Client: The target is a protein from the Pseudomonas prophage PssSM-03. Its sequence is: MSKPFDMELFLTSVLTGSYATRQRHLRQAKVIQTAIAERWQRETPWVWQRKHVAWFLDHRLRERSDATRYYYRLTVELLVRRLEKTWFFKCQAKI

The starting nanobody is: QVQLVETGGGLVQPGGSLRLSCTASGFTFPRSVEYWVRQAPGKGLEWLSEIFVRSGRISYADSVKGRFTISRDNAKNTLYLQMNSLQPDDTAVYFCAKVEIDEGNDPKAYYYWGQGTQVTVSS

A model of the two together, with the target as the first chain:
């Protein structure tokens, strides 16, 4: 029997820090997941490509503060590490 | 389509050891991740360890690092969890899980779980 994707289980191997920090990463990962699923119909991180995540960082966050973009990039780094990908994104790039 | 069967659970005294096995049957994609999760009575799921089948990369939760060892026999398509120095708070149902990733033109991920095997650590 298959079970639905669980973002918390997905990230557990790479989450570190305080409870509050881990919960922030989890919330942000779910926001990223929802946005990519809505735009690209890629429902879970296992089927993402670099362009989907780059779109989120560059387009979806374009109106957000530098602090918010920074914290989302930290969450993206965890997601990329969990996926075993070597994707690189320019730090602090604004569009 | 993919079935996972866990074996090796049981009753063990504190300080003892058990080895769990998880055999997969059915079609597999080249890219997959296999992992162990447990659920103690009245608690949520706790991820324990994983292995990326293609790369061989392995990770452990801090709670089991040094005591548990994940391994894989590719010829038998079997995942193992060697559990040493077991304590009463390791008592749980242990599940193996697998994600299969189809990297074709319409990429999809498929998630499979075993039925679970009970591990009880008690005097």

Where on the target does it sit?

Consultant: On a patch of loops and helices that mixes hydrophobic residues, including Leu9 and Trp46, with charged ones, including Arg82, Glu84 and Lys85. Numbering runs sequentially along each chain, with no antibody scheme. All structures and outcomes here are computed rather than measured, so real binding may differ.

Client: Is the nanobody's S59T variant predicted to strengthen or weaken binding?

Consultant: Neither; predicted binding stays about the same. Ser59 in CDR2 only grazes the target's Ser13, as does threonine, so the extra methyl group seems to find little to do. Serine stays.

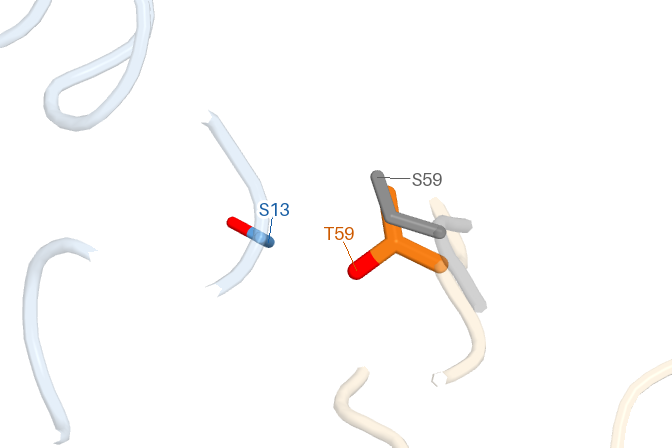
S59T beside target Ser13, with the old side chain gray, the new one orange and the target blue. Each close-up shows one of several predicted models, with close polar atoms joined by dashes; some don't hold up in repeat predictions, and the text doesn't count them.

Client: What happens to binding if we go with R31Q?

Consultant: Nothing really; the prediction is roughly unchanged. Arg31 in CDR1 lies near another positive residue, the target's Lys85. Glutamine removes that possible repulsion but finds no lasting contact of its own, and we retain arginine.

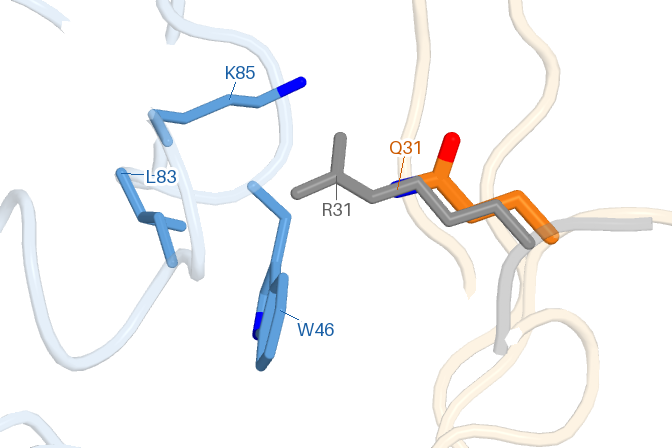
R31Q with target Trp46, Leu83 and Lys85.

Client: Give me a call on S55Y: keep, cut, or indifferent?

Consultant: Indifferent; modelled binding is flat, so serine remains. Ser55 in CDR2 hydrogen-bonds to the target's Glu84, whereas tyrosine has no consistent partner. That suggests the bond contributes little.

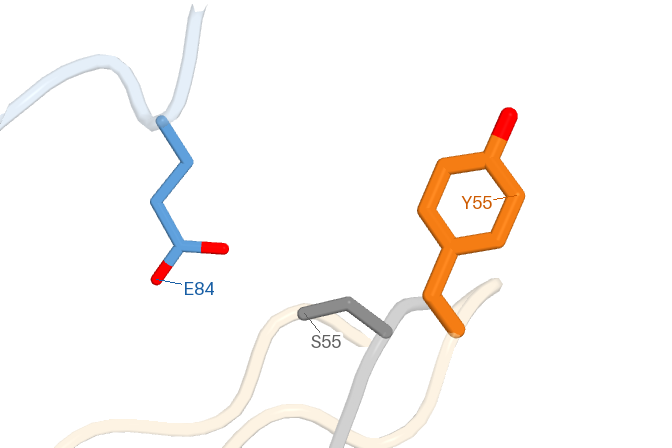
S55Y with target Glu84.

Client: Are V33F and Y111L together predicted to strengthen or weaken binding?

Consultant: To weaken it, so neither is adopted. Val33 in CDR1 rests against the target's Trp46, while Tyr111 in CDR3 meets target Phe5, Thr44 and Trp46 and hydrogen-bonds to that threonine. The variant cannot be placed reliably, so its contacts are unknown and neither mutation can be blamed alone.

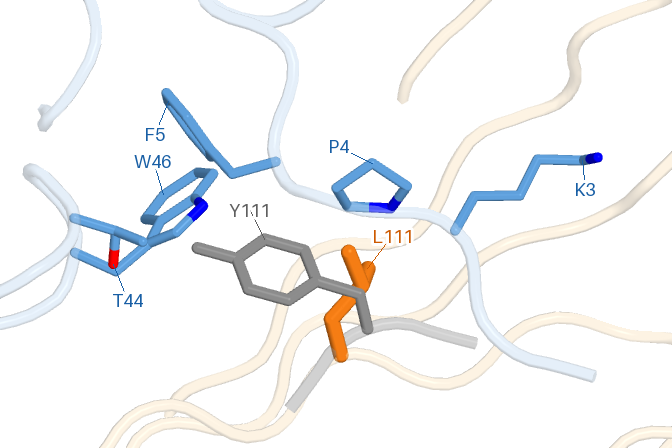
Y111L with target Lys3, Phe5, Thr44 and Trp46.

Client: What happens if we go with R57K?

Consultant: Predicted binding hardly moves. Arg57 in CDR2 lies against the target's Glu84, and lysine does likewise. Both are long and positive, which may make them interchangeable here. Arginine stays.

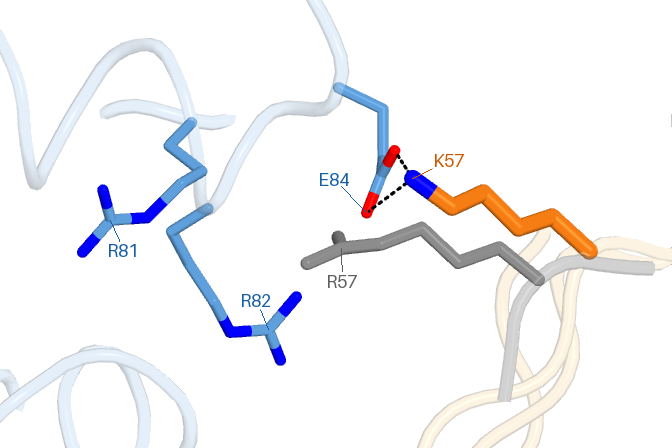
R57K with target Arg81, Arg82 and Glu84.

Client: Your call on F52Y with R57Y: keep, cut, or indifferent?

Consultant: Cut; predicted binding worsens. In CDR2, Phe52 touches the target's Trp46 and Glu84, and the binder's Arg57 also meets that glutamate. The pair adds a hydroxyl at one position and replaces a positive charge with a ring at the other, but without a dependable structure the cause remains open.

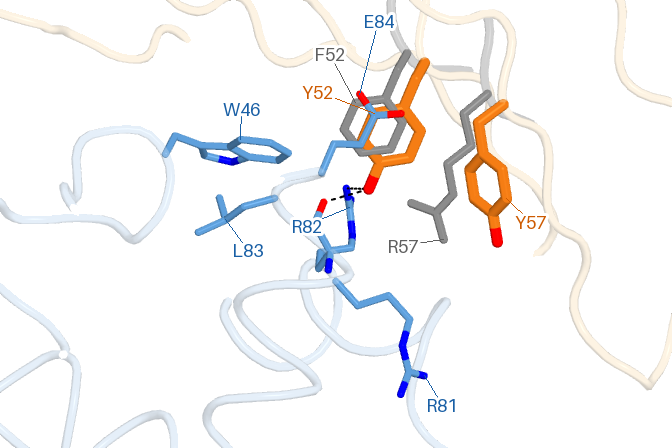
F52Y and R57Y with target Trp46, Arg82 and Glu84.

Client: Is R57T expected to strengthen or weaken binding?

Consultant: Neither; it comes out about level in the prediction. Threonine replaces arginine's packing against the target's Glu84 with a hydrogen bond, so a positive charge seems dispensable here. The starting nanobody remains the best design so far.

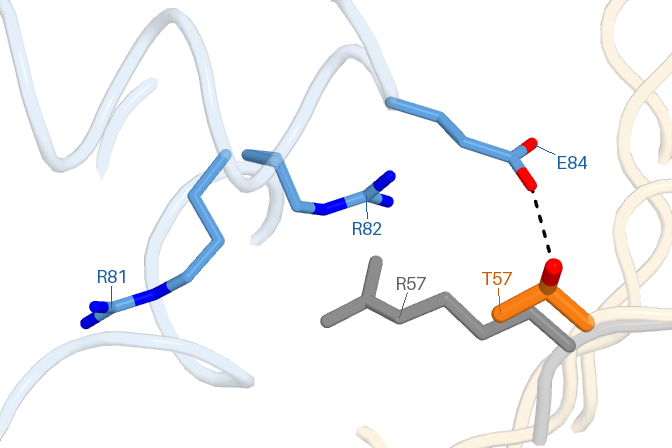
R57T with target Arg81, Arg82 and Glu84.

Client: What happens to binding with P107H and Y111E together?

Consultant: It is predicted to improve greatly, making this the best design so far. In CDR3, Pro107 touches the target's Arg42 and Val47, while histidine keeps only Arg42. Glutamate at 111 gives up tyrosine's contacts with target Phe5, Thr44 and Trp46, and just brushes Met1, Ser2 and Lys3. The binder's Phe52 also leaves target Trp46. Those losses don't explain the gain. A negative charge may suit the target's positive amino-terminal end, but the two mutations' contributions aren't separated.

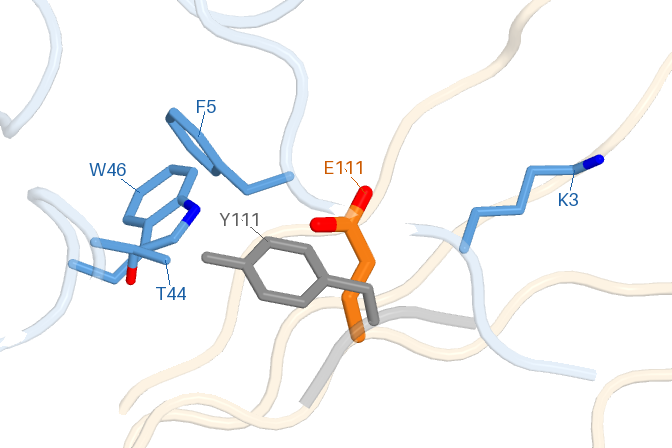
Y111E with target Lys3, Phe5, Thr44 and Trp46.

Client: Building on that pair, is I101W a keep, a cut, or indifferent?

Consultant: Cut; computed binding worsens. Both isoleucine and tryptophan at this CDR3 position lean on the target's Trp46. However, the hydrogen bond that the binder's Arg31 now makes to that residue's backbone disappears in the variant. The larger ring may disturb the local fit.

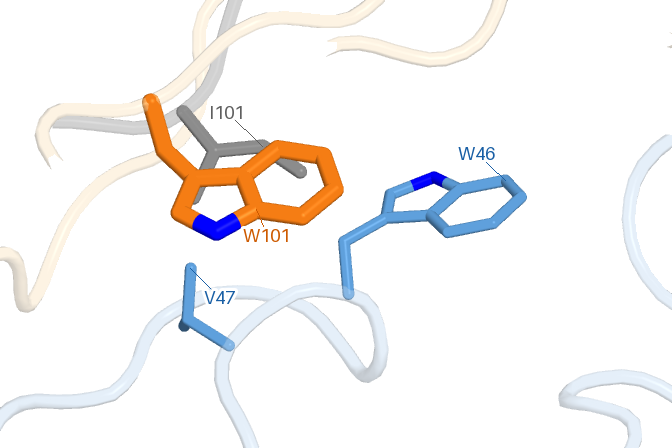
I101W with target Trp46 and Val47, the old binder overlaid on the new pose.

Client: Is F52K predicted to strengthen or weaken binding?

Consultant: To strengthen it, so it joins the best design so far. Phenylalanine merely rests against the target's Glu84, whereas lysine forms a salt bridge with it. That attraction apparently outweighs having the target's positive Arg82 nearby.

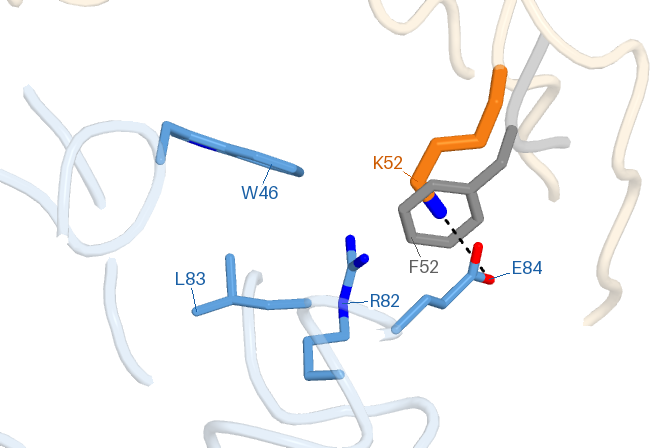
F52K with target Trp46, Arg82 and Glu84.

Client: What happens if we add A109S?

Consultant: Predicted binding improves, and we carry it forward. Ala109 in CDR3 sits against the target's Trp46. Serine preserves that contact and adds a hydrogen bond to target Thr44, probably because it offers a hydroxyl with little extra bulk.

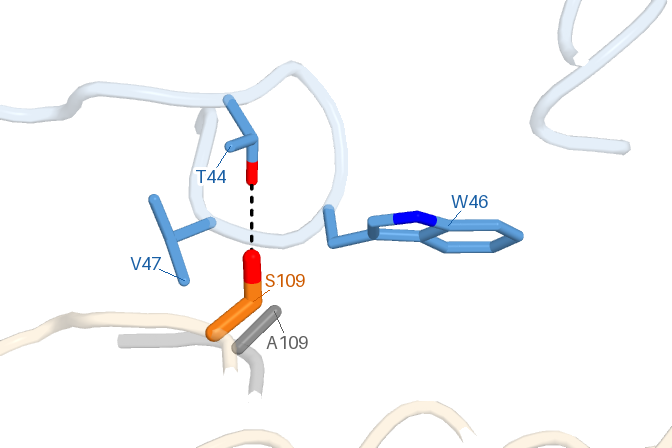
A109S with target Thr44, Trp46 and Val47.

Client: Give me a call on K52L: keep, cut, or indifferent?

Consultant: Cut; binding is expected to weaken. Uncharged leucine loses the salt bridge to the target's Glu84 and scarcely reaches it. The binder's Ser59 gains a hydrogen bond to that glutamate, apparently too little to compensate. This supports charge as the reason lysine helps.

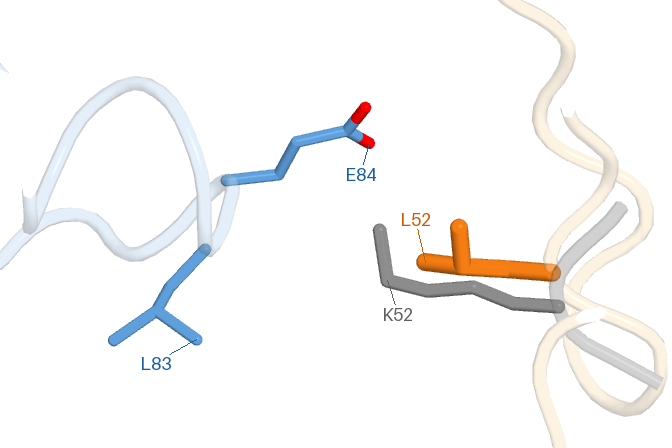
K52L with target Leu83 and Glu84.

Client: Is Y112A predicted to strengthen or weaken binding?

Consultant: To weaken it, so tyrosine stays. Tyr112 in CDR3 lies against the target's Ser2, while alanine only skims target Met1. A methyl group probably covers too little of this end of the target.

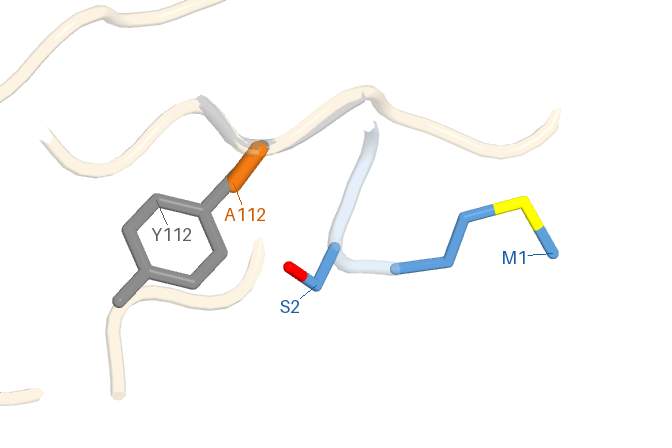
Y112A with target Met1 and Ser2.

Client: What happens to binding if we go with E111F?

Consultant: It gets much weaker in the prediction, so glutamate stays. Both residues make a backbone-to-backbone hydrogen bond with the target's Lys3. Phenylalanine adds a backbone hydrogen bond to target Ser2 and meets Phe5, Thr44 and Trp46, as the original tyrosine does. Framework residues Leu45 and Trp47 gain contacts, but the binder's Ile101 loses target Trp46. The ring may shift the nanobody into a poorer fit, or the lost charge may matter. Added contacts alone are a poor guide.

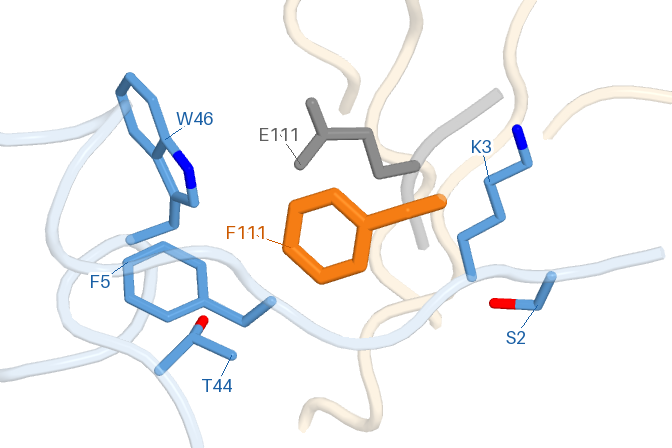
E111F with target Ser2, Lys3, Phe5, Thr44 and Trp46.

Client: Keep, cut, or indifferent on R31K with Y35G?

Consultant: Cut; predicted binding worsens sharply. In CDR1, Arg31 hydrogen-bonds to the backbone of target Trp46, and the binder's Tyr35 covers target Leu9. Lysine has a shorter reach, and glycine removes a side chain altogether. Either could matter, but the variant has no trustworthy placement to inspect.

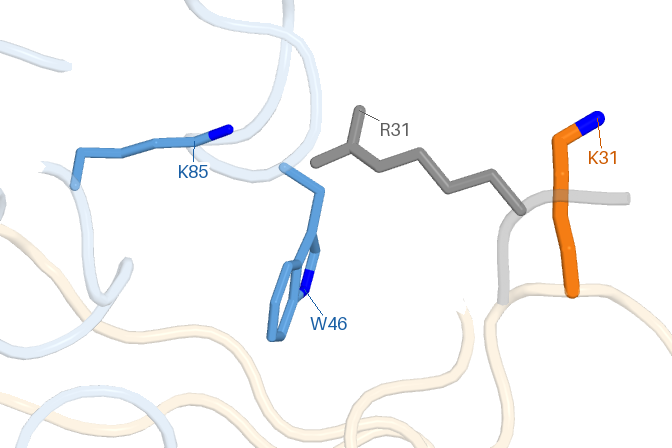
R31K with target Trp46 and Lys85, the variant overlaid on the earlier design's pose.

Client: Are E50Q and Y112I together predicted to strengthen or weaken binding?

Consultant: To weaken it, so both are dropped. Glu50 in CDR2 forms a salt bridge with the target's Arg82, though it also lies near negative target Glu84. Glutamine makes only a hydrogen bond to that arginine, while isoleucine at 112 retains the contact with target Ser2. Again the framework gains contacts as the binder's Ile101 leaves target Trp46. The lost salt bridge is a plausible cause, but it isn't isolated.

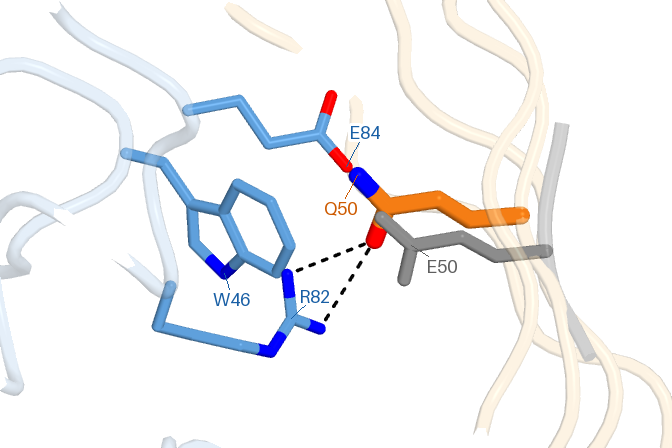
E50Q with target Trp46, Arg82 and Glu84.

Client: What happens with V33Q plus S109M?

Consultant: Modelled binding gets far weaker, and we take neither. The binder's Val33 and Ser109 both touch the target's Trp46, and the serine hydrogen-bonds to target Thr44. Longer side chains may crowd this area, and methionine lacks the hydroxyl, but the predicted complex is too uncertain to show what happens.

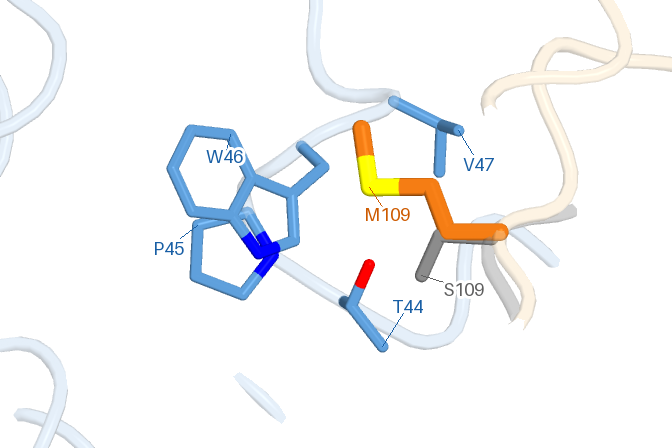
S109M with target Thr44, Trp46 and Val47, the variant overlaid on the earlier design's pose.

Client: Your call on V33Y: keep, cut, or indifferent?

Consultant: Cut; expected binding worsens. Tyrosine touches the target's Trp46, as valine does, but the binder's Ser109 loses its contact with that ring. Although the binder's His107 gains target Val47, the added bulk seems to unsettle the fit.

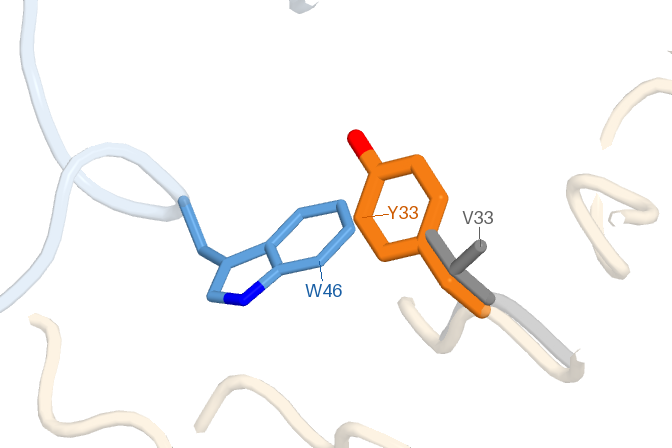
V33Y with target Trp46.

Client: Is E111R predicted to strengthen or weaken binding?

Consultant: To weaken it greatly, so we retain glutamate. The binder's Glu111 pairs its backbone with the target's Lys3, whereas the arginine variant settles into no convincing arrangement. Repulsion from that lysine or the target's amino terminus is a reasonable guess, although glutamate shows no salt bridge there.

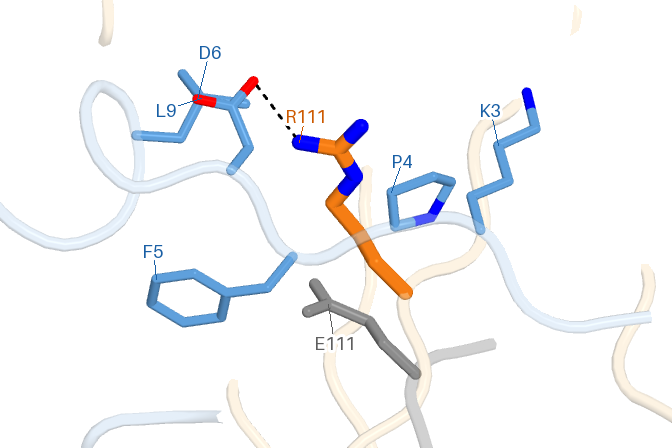
E111R with target Lys3, Phe5, Asp6 and Leu9.

Client: Which design comes out best overall?

Consultant: The one carrying F52K, P107H, A109S and Y111E. It is predicted to bind far better than the start, with a confidently modelled interface. Its sequence is: QVQLVETGGGLVQPGGSLRLSCTASGFTFPRSVEYWVRQAPGKGLEWLSEIKVRSGRISYADSVKGRFTISRDNAKNTLYLQMNSLQPDDTAVYFCAKVEIDEGNDHKSYEYWGQGTQVTVSS

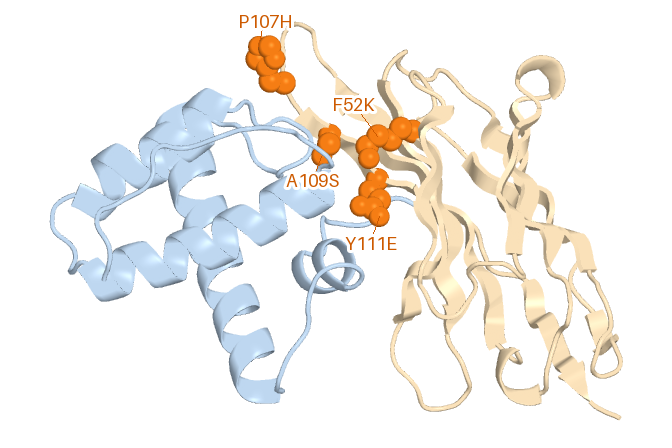
The whole final complex, with the target pale blue, the binder pale orange and the side chains that differ from the start as orange spheres.

Client: So what does this target want from a binder?

Consultant: Around the target's Trp46, the predictions favor modest side chains: the binder's hydrophobic Val33, Val99 and Ile101, plus Ser109, which also hydrogen-bonds to target Thr44. The binder's Arg31 reaches that tryptophan's backbone.

At the target's Arg82 and Glu84, they favor opposite charges, supplied by the binder's Glu50 and Lys52, with the clearest evidence for the lysine. The binder's Arg57 also pairs with target Glu84, though it tolerates lysine or threonine in the starting design.

Along the target's first few residues, they favor glutamate at binder position 111 and a substantial side chain such as tyrosine at 112, with backbone hydrogen bonds from the binder's Glu111 and Trp113. The binder's Tyr35, Val37 and Trp113 cover target Leu9, and its His107 meets target Arg42, though none of these four is tested alone.

The predictions argue against large rings at binder positions 33 and 101, a hydrophobic residue in place of Lys52, alanine at 112 and, above all, phenylalanine or arginine at 111.